# Swapping side chains on a minibinder for MazF

A tryptophan on one of the target's β-strands offered a broad aromatic face, and the starting binder gathered several nonpolar side chains around it. The target was the mRNA interferase MazF from Sphingomonadales, and the binder was an 82-residue miniprotein.

Target sequence: MPFPFVERPRLRPRPVLLVTDALPGTDDVAWALMITTAENAGWPDDVSLIERHREFGLPVPCVIRTAKIATVQVSDVPHIGRLSDDLLDAVRVKLQRLLSL

Starting binder: SVDDLWDEIVKAGDLNIVLMSENKEIMVVLSPSASQKLTKEEKEEIFRLAVALLKNDFKPSKKILEVDIYDDDDDDDDDDDD

This is the structural model for those sequences.
Amino acid sequence: MPFPFVERPRLRPRPVLLVTDALPGTDDVAWALMITTAENAGWPDDVSLIERHREFGLPVPCVIRTAKIATVQVSDVPHIGRLSDDLLDAVRVKLQRLLSL
Amino acid sequence: SVDDLWDEIVKAGDLNIVLMSENKEIMVVLSPSASQKLTKEEKEEIFRLAVALLKNDFKPSKKILEVDIYDDDDDDDDDDDD
């Protein structure tokens, strides 16, 4: 069976965790961490959501890519879940260390 | 002006920030189109502004949002490993 040609849309919905409010000069642009599938894990400082992903509204096992901050638009976007306090604290500690805060 | 360039780059989603775990270095990564538009001096100022904003406005949220992302190459781990 030949490998099919995968046609990708230019935009894909992705789960994210914001790390700032709206940036200066914008109403609706912020910085966020990507939540990606556990298959993509392996960066240092990834925070695992494996075993708990459904608790947070994620249909598959995921990790939080703490070391990569992306620019995202957040006007009128779905709220799909809420991280637990212990996992937010793990993310915060890793980011504070990485930012020398 | 840098303020106008900042607004354009940020609204276009042309800027990411990568935190290097081993040496705690901060990299501001611009898209090729943004990088092509900017002088070395403008890139340096964008870097300083981005780092200052990130450190001063750092406010992690528990809300998990679903956003449209234009470039998902980073989910595919397409960096060279040579």
């Amino acid at each position: 069976m030949p490998f099919p040609f995968v046609e990708r849309p230019r935009l894909r919905p992705r789960p994210v965790l914001l790390v700032t409010d709206a940036l200066p000069g914008t109403d609706d642009v912020a910085w966020a961490l990507m939540i990606t599938t556990a298959e993509n894990a392996g960066w240092p400082d990834d925070v695992s959501l494996i075993e708990r992903h459904r608790e947070f509204g994620l249909p598959v096992p995921c990790v939080i890519r703490t070391a990569k901050i992306a620019t995202v638009q957040v006007s009128d976007v779905p709220h799909i879940g809420r991280l637990s306090d212990d996992l937010l604290d793990a993310v915060r500690v890793k980011l504070q260390r990485l930012l020398s805060l | 002006s840098v303020d106008d360039l900042w607004d354009e780059i940020v609204k276009a989603g042309d800027l990411n920030i990568v935190l290097m775990s081993e040496n705690k270095e901060i990299m501001v990564v611009l898209s090729p189109s943004a990088s092509q538009k900017l002088t070395k001096e403008e890139k340096e100022e964008i870097f300083r502004l981005a780092v200052a904003l990130l450190k001063n406005d750092f406010k992690p949220s528990k809300k998990i949002l679903e956003v449209d992302i234009y470039d998902d190459d980073d989910d595919d781990d397409d960096d060279d490993d040579d």

That tryptophan was target W31, met by binder W6, L15, I17, A50, L53 and L54. Nearby, binder F58 lay against a target helix, and binder residues 63–70 formed a strand that paired with the target's backbone, followed by an aspartate tail.

Every structure and outcome here was computed, and no affinity was measured. Each candidate was built from and compared with the template, the best design up to that point. Swaps always refer to binder positions.

## L15I+A50I

L15I+A50I gave a large predicted loss of affinity, and the starting design remained the template. Binder L15 had rested on target W31. Isoleucine kept the backbone hydrogen bond to target T71 but lost the ring, while I50 touched W31 as alanine had. The earlier branching of isoleucine at 15, or extra bulk at 50, may have fitted this cluster poorly.

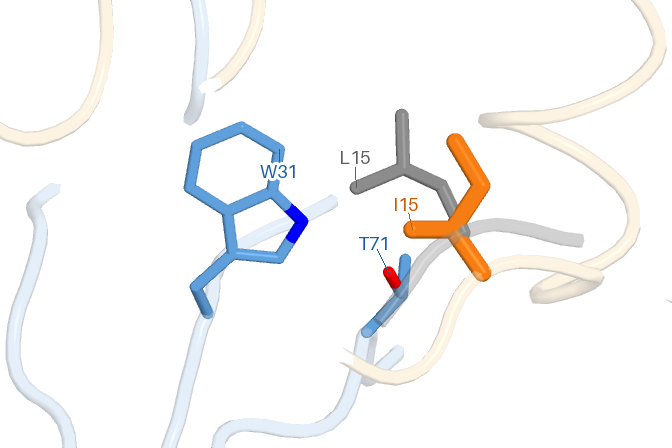
L15I near target W31 and T71, with the old side chain in gray, the new one in orange and target residues in blue. Here and below, any dashes link polar atoms that lie close in one sampled model; some don't hold up in repeat predictions, and the text doesn't count them.

## L19A+I64L

Predicted affinity was lower with L19A+I64L, so neither swap was kept. Binder L19 had packed against target A67, L98 and L99, whereas alanine retained only L98 and the backbone bond to A67. Binder L64 traded packing on target I80 for L17 and L58. Shrinking residue 19 plausibly left a nonpolar patch underfilled, though the reshaped 64 could have contributed.

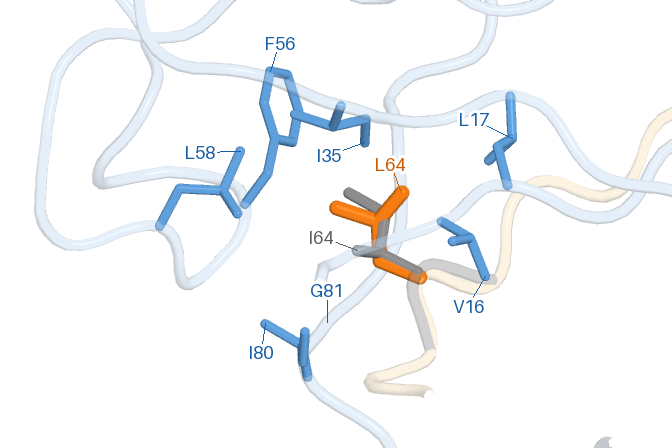
L64 from the I64L swap among target L17, I35, F56, L58, I80 and G81.

## V10E+I69V

With V10E+I69V, predicted affinity was much lower, and the template stood. Binder V10, in the first helix, had leaned on target V29, which glutamate only grazed. Binder V69 preserved isoleucine's backbone bond to target R12 and its packing on R14, M34 and V72. The charge at 10 was the likelier cause, since a carboxylate is costly to place against hydrocarbon.

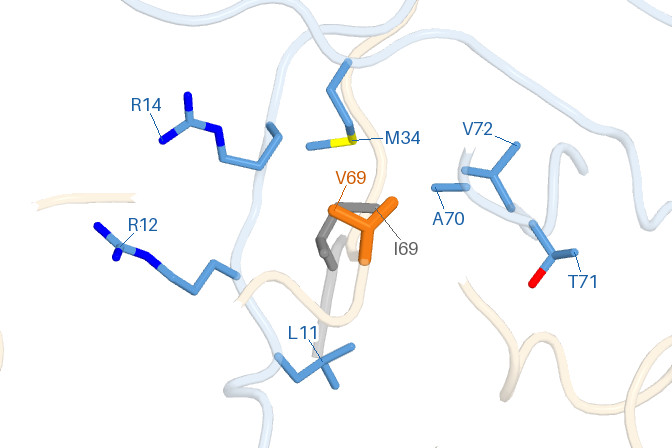
I69V beside target R12, R14, M34 and V72.

## L65A+D74A

L65A+D74A brought a large predicted loss and was discarded. From the pairing strand, binder L65 had reached target L18, V77 and H79. Alanine held the backbone bond to target V16 but packed only on V77. In the tail, D74A removed just a faint contact with target K68, suggesting that the lost leucine packing mattered more.

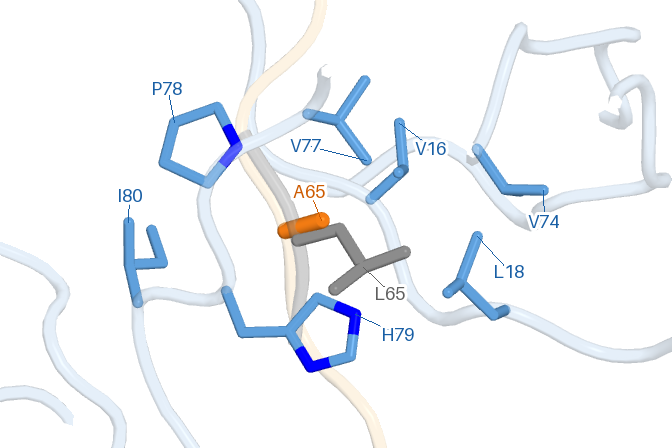
L65A with target V16, L18, V77 and H79.

## D57Y+D80V

D57Y+D80V produced a predicted gain and became the template. Binder D57, at the end of the third helix, had hardly reached the target. Tyrosine settled against target T20 and P24, and aromatic rings often pack well on proline. Residue 80 had no steady contact before or after. The new ring contact was the clearest explanation, although both swaps also removed negative charge.

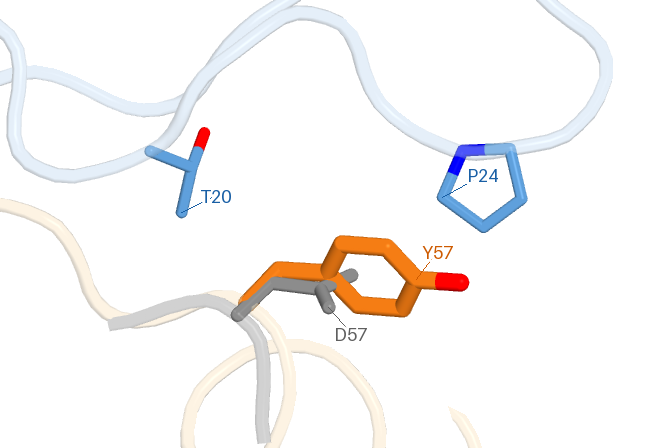
D57Y against target T20 and P24.

## L15D+Y70F

Predicted affinity was far lower for L15D+Y70F, which was dropped. Aspartate at 15 lost both target W31 and the hydrogen bond to T71. Binder I17 left W31 too, and binder L19 took over its backbone bond to target I69, as though the strand had slipped. Binder F70 kept target L11 and added P9 and R10. Both replacements of L15 had now lost the tryptophan, pointing to a need for leucine's shape.

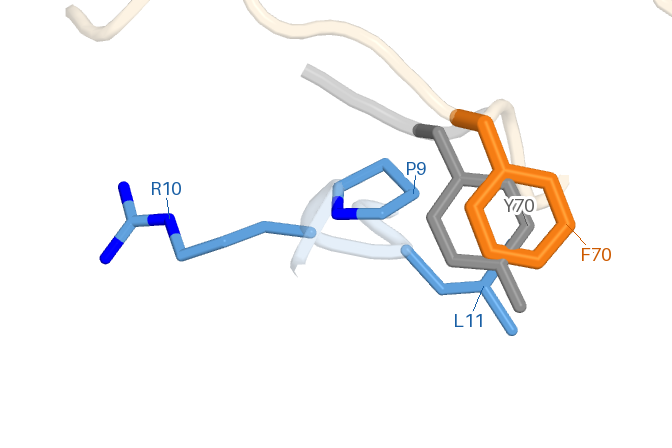
Y70F alongside target P9, R10 and L11.

## L19F+D75S

L19F+D75S left predicted affinity about the same, and the template was retained. Phenylalanine at 19 preserved leucine's contacts and extended to target L95, so the patch apparently had room for a ring. Serine at 75 gave up a salt bridge to target R14. These effects may have been small, or may have cancelled.

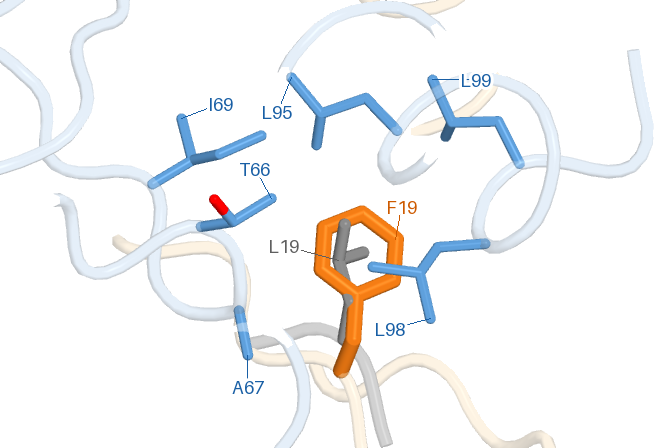
L19F among target A67, I69, L95, L98 and L99.

## I69P+Y70R

There was little predicted change with I69P+Y70R, and it was not adopted. Proline, which has no backbone NH, lost the hydrogen bond to target R12 and packed on L11 and R12 instead of R14, M34 and V72. Binder R70 left target L11 and only brushed T71, V72 and Q73. This end of the strand seemed tolerant of rearrangement.

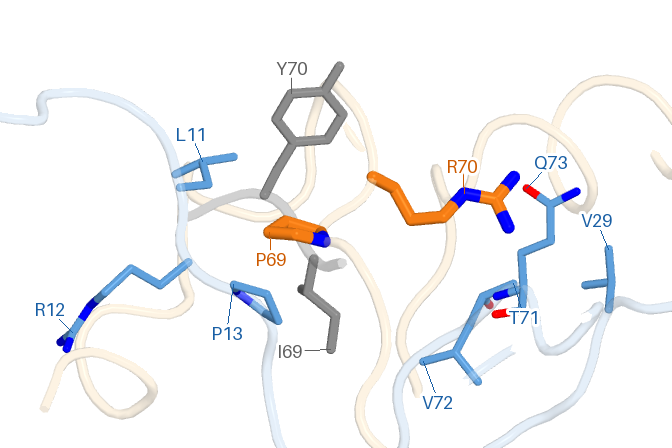
I69P+Y70R near target L11, R12, T71, V72 and Q73.

## L53K+D71G

L53K+D71G made no clear difference to predicted affinity, leaving the template in place. Binder L53 had touched target P24 and W31. Lysine lost P24 but stayed on W31, perhaps using its hydrocarbon stem while the charged tip faced water. Binder D71 had only skimmed target P9, R10 and R12, so glycine gave up little.

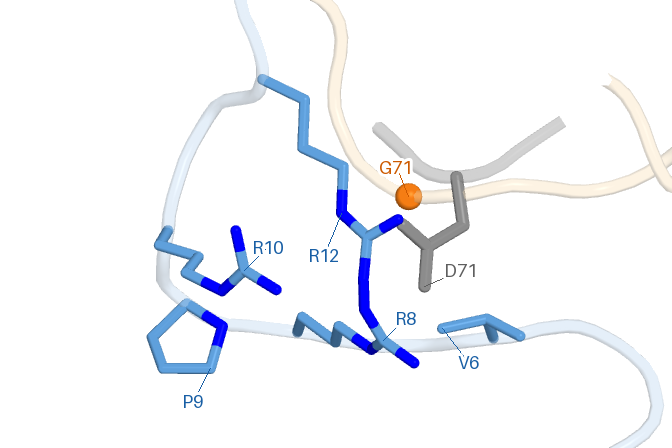
D71G near target P9, R10 and R12.

## E66R+I69V

Predicted affinity was higher with E66R+I69V, and this candidate became the template. Arginine at 66 kept glutamate's packing on target P13 and P78 and the backbone bond to P78, and also reached I80. Binder V69 let go of target V72 but held R12, R14 and M34. In the tail, binder D71 and D75 formed salt bridges with target R12 and R65, and binder V80 met target P15.

These scattered changes did not single out a cause. The presence of I69V in a predicted gain did, however, strengthen the case against V10E in the earlier pairing.

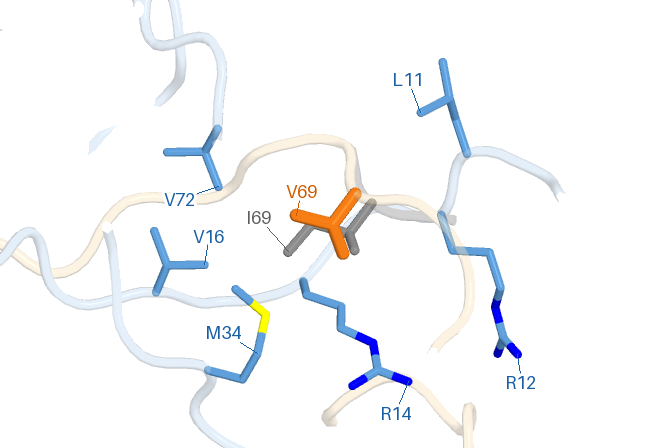
I69V with target R12, R14, M34 and V72.

## E22K+V67A

E22K+V67A resulted in a predicted loss and was set aside. Binder residue 22, in a loop, made no steady contact with either charge. Binder V67 had nestled against target V16, V72 and V77, while alanine kept only the backbone bond to R14. The tail's salt bridges to target R12 and R65 also disappeared. As at 65, strand pairing probably needed a side chain filling the adjacent nonpolar surface.

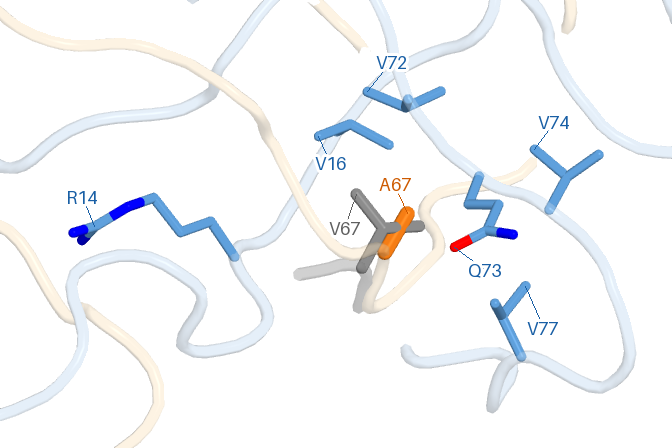
V67A facing target R14, V16, V72 and V77.

## I64V+D78N

Predicted affinity was essentially unchanged by I64V+D78N, so the template stayed. Valine at 64 lost target F56 and L58, gained L83, and kept I35 and the backbone bonds to I80 and G81. Binder N78 found target T37 and E39 and hydrogen-bonded to N40, where aspartate had made only glancing contacts with R12 and R14. A smaller branched residue seemed acceptable at 64, unless the tail compensated.

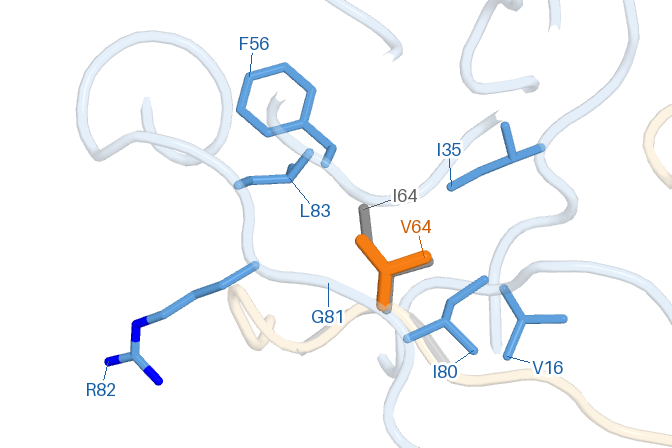
I64V among target I35, F56, I80, G81 and L83.

## V10L+D76G

V10L+D76G came out level with the template in predicted affinity and was not carried forward. Leucine at 10 packed on target L23 in place of V29, and tail residue 76 remained marginal. Read alongside V10E, this suggested that position 10 needed a nonpolar contact more than one particular partner.

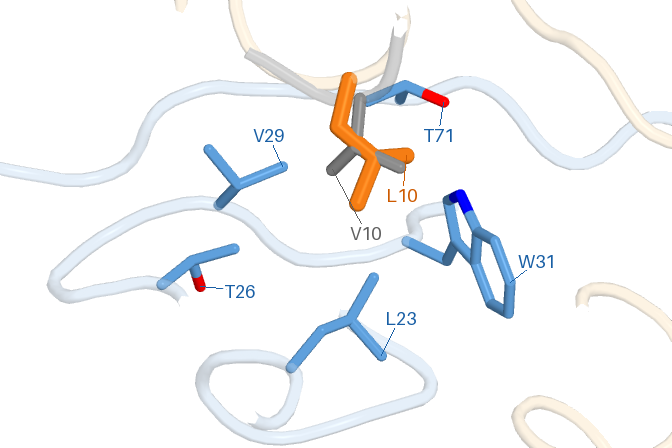
V10L near target L23, T26, V29 and W31.

## K63T+D77E

For K63T+D77E, predicted affinity was lower, and the template was kept. Binder K63 had lain against target H79, whereas the shorter threonine made no steady contact. Its neighbours loosened too, with binder I64 losing target F56 and binder R66 losing target I80. Residue 77 stayed at the fringe of target R12 and R14, so the loss of lysine's reach was the more plausible cause.

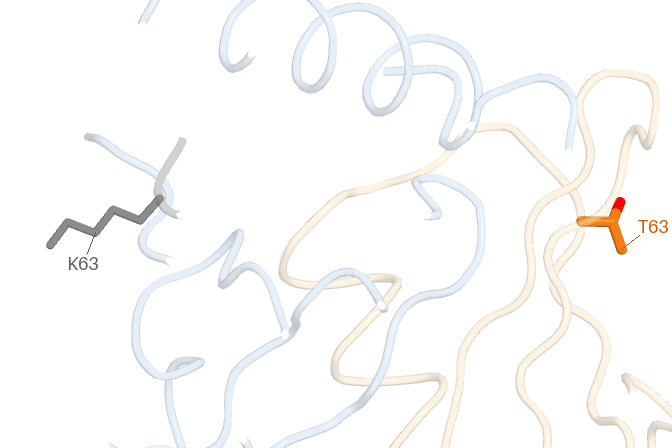
K63T, with the old binder laid onto the new pose and no target residue close enough to draw.

## W6D+I17M

A large predicted loss followed W6D+I17M, and both swaps were dropped. Binder W6 and I17 had each packed on target W31, and I17 had also made a backbone bond with target I69. Neither replacement held any steady contact, and binder V10 lost target V29. The tryptophan cluster appeared to have come apart, though the two swaps' shares could not be separated.

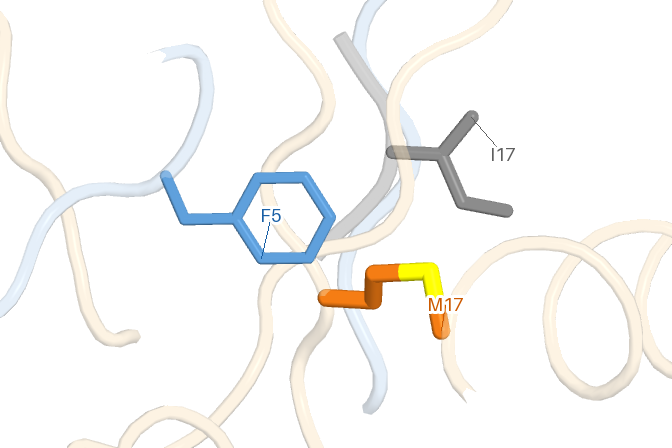
I17M and target F5, with the old binder laid onto the new pose.

## L19E+F58D

L19E+F58D showed much lower predicted affinity and did not replace the template. Glutamate at 19 lost the backbone bond to target A67 and the packing on L98 and L99. Binder F58 had covered target R92, L95, Q96, L99 and L101, but aspartate scarcely reached R92 and Q96. Binder L15 and I17 also came off target W31. Two carboxylates were probably ill suited to this leucine-rich surface, despite the arginine nearby.

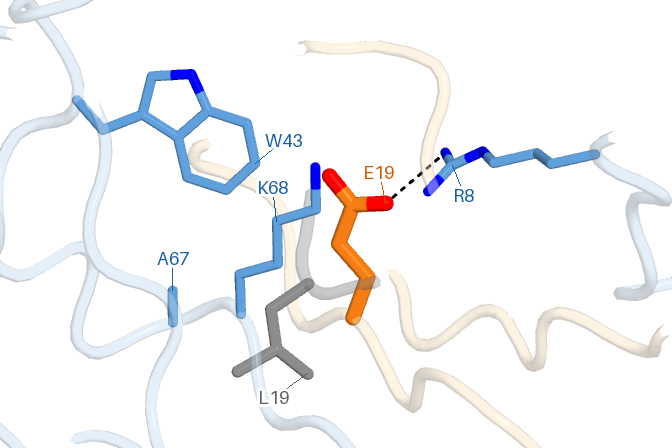
L19E near target R8, W43, A67 and K68.

## The final design

The best design overall carried D57Y+D80V and E66R+I69V. Its predicted affinity was higher than the starting binder's, and its interface was modelled with confidence.

Final sequence: SVDDLWDEIVKAGDLNIVLMSENKEIMVVLSPSASQKLTKEEKEEIFRLAVALLKNYFKPSKKILRVDVYDDDDDDDDDVDD

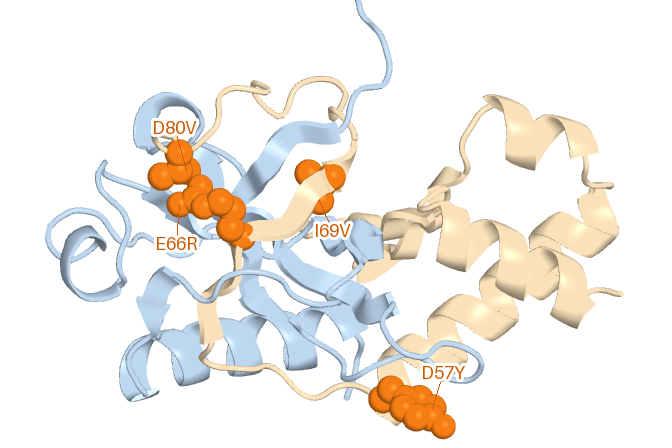
The final complex, with the target in pale blue, the binder in pale orange and side chains that differ from the start as orange spheres.

## What this target wants from a binder

The predictions favored a nonpolar cluster around target W31, with tryptophan at binder 6, leucine at 15 and isoleucine at 17, supported by valine or leucine at 10. Beside the target's L95, L98 and L99, they favored leucine or phenylalanine at binder 19 and phenylalanine at 58. Tyrosine at 57, against target T20 and P24, accompanied a predicted gain.

Along the pairing strand, they favored backbone hydrogen bonds backed by side-chain packing: a long residue such as lysine at binder 63, isoleucine or valine at 64, leucine at 65 and valine at 67. Arginine at 66 with valine at 69 was favored as a pair. Positions 53, 69 and 70 and much of the tail appeared more forgiving.

The changes to avoid, by these predictions, were acidic residues at binder 6, 10, 15, 19 or 58, alanine at 19, 65 or 67, and even similar-sized replacements around target W31, such as L15I or I17M. Because swaps came in pairs, each single-position preference remained an inference.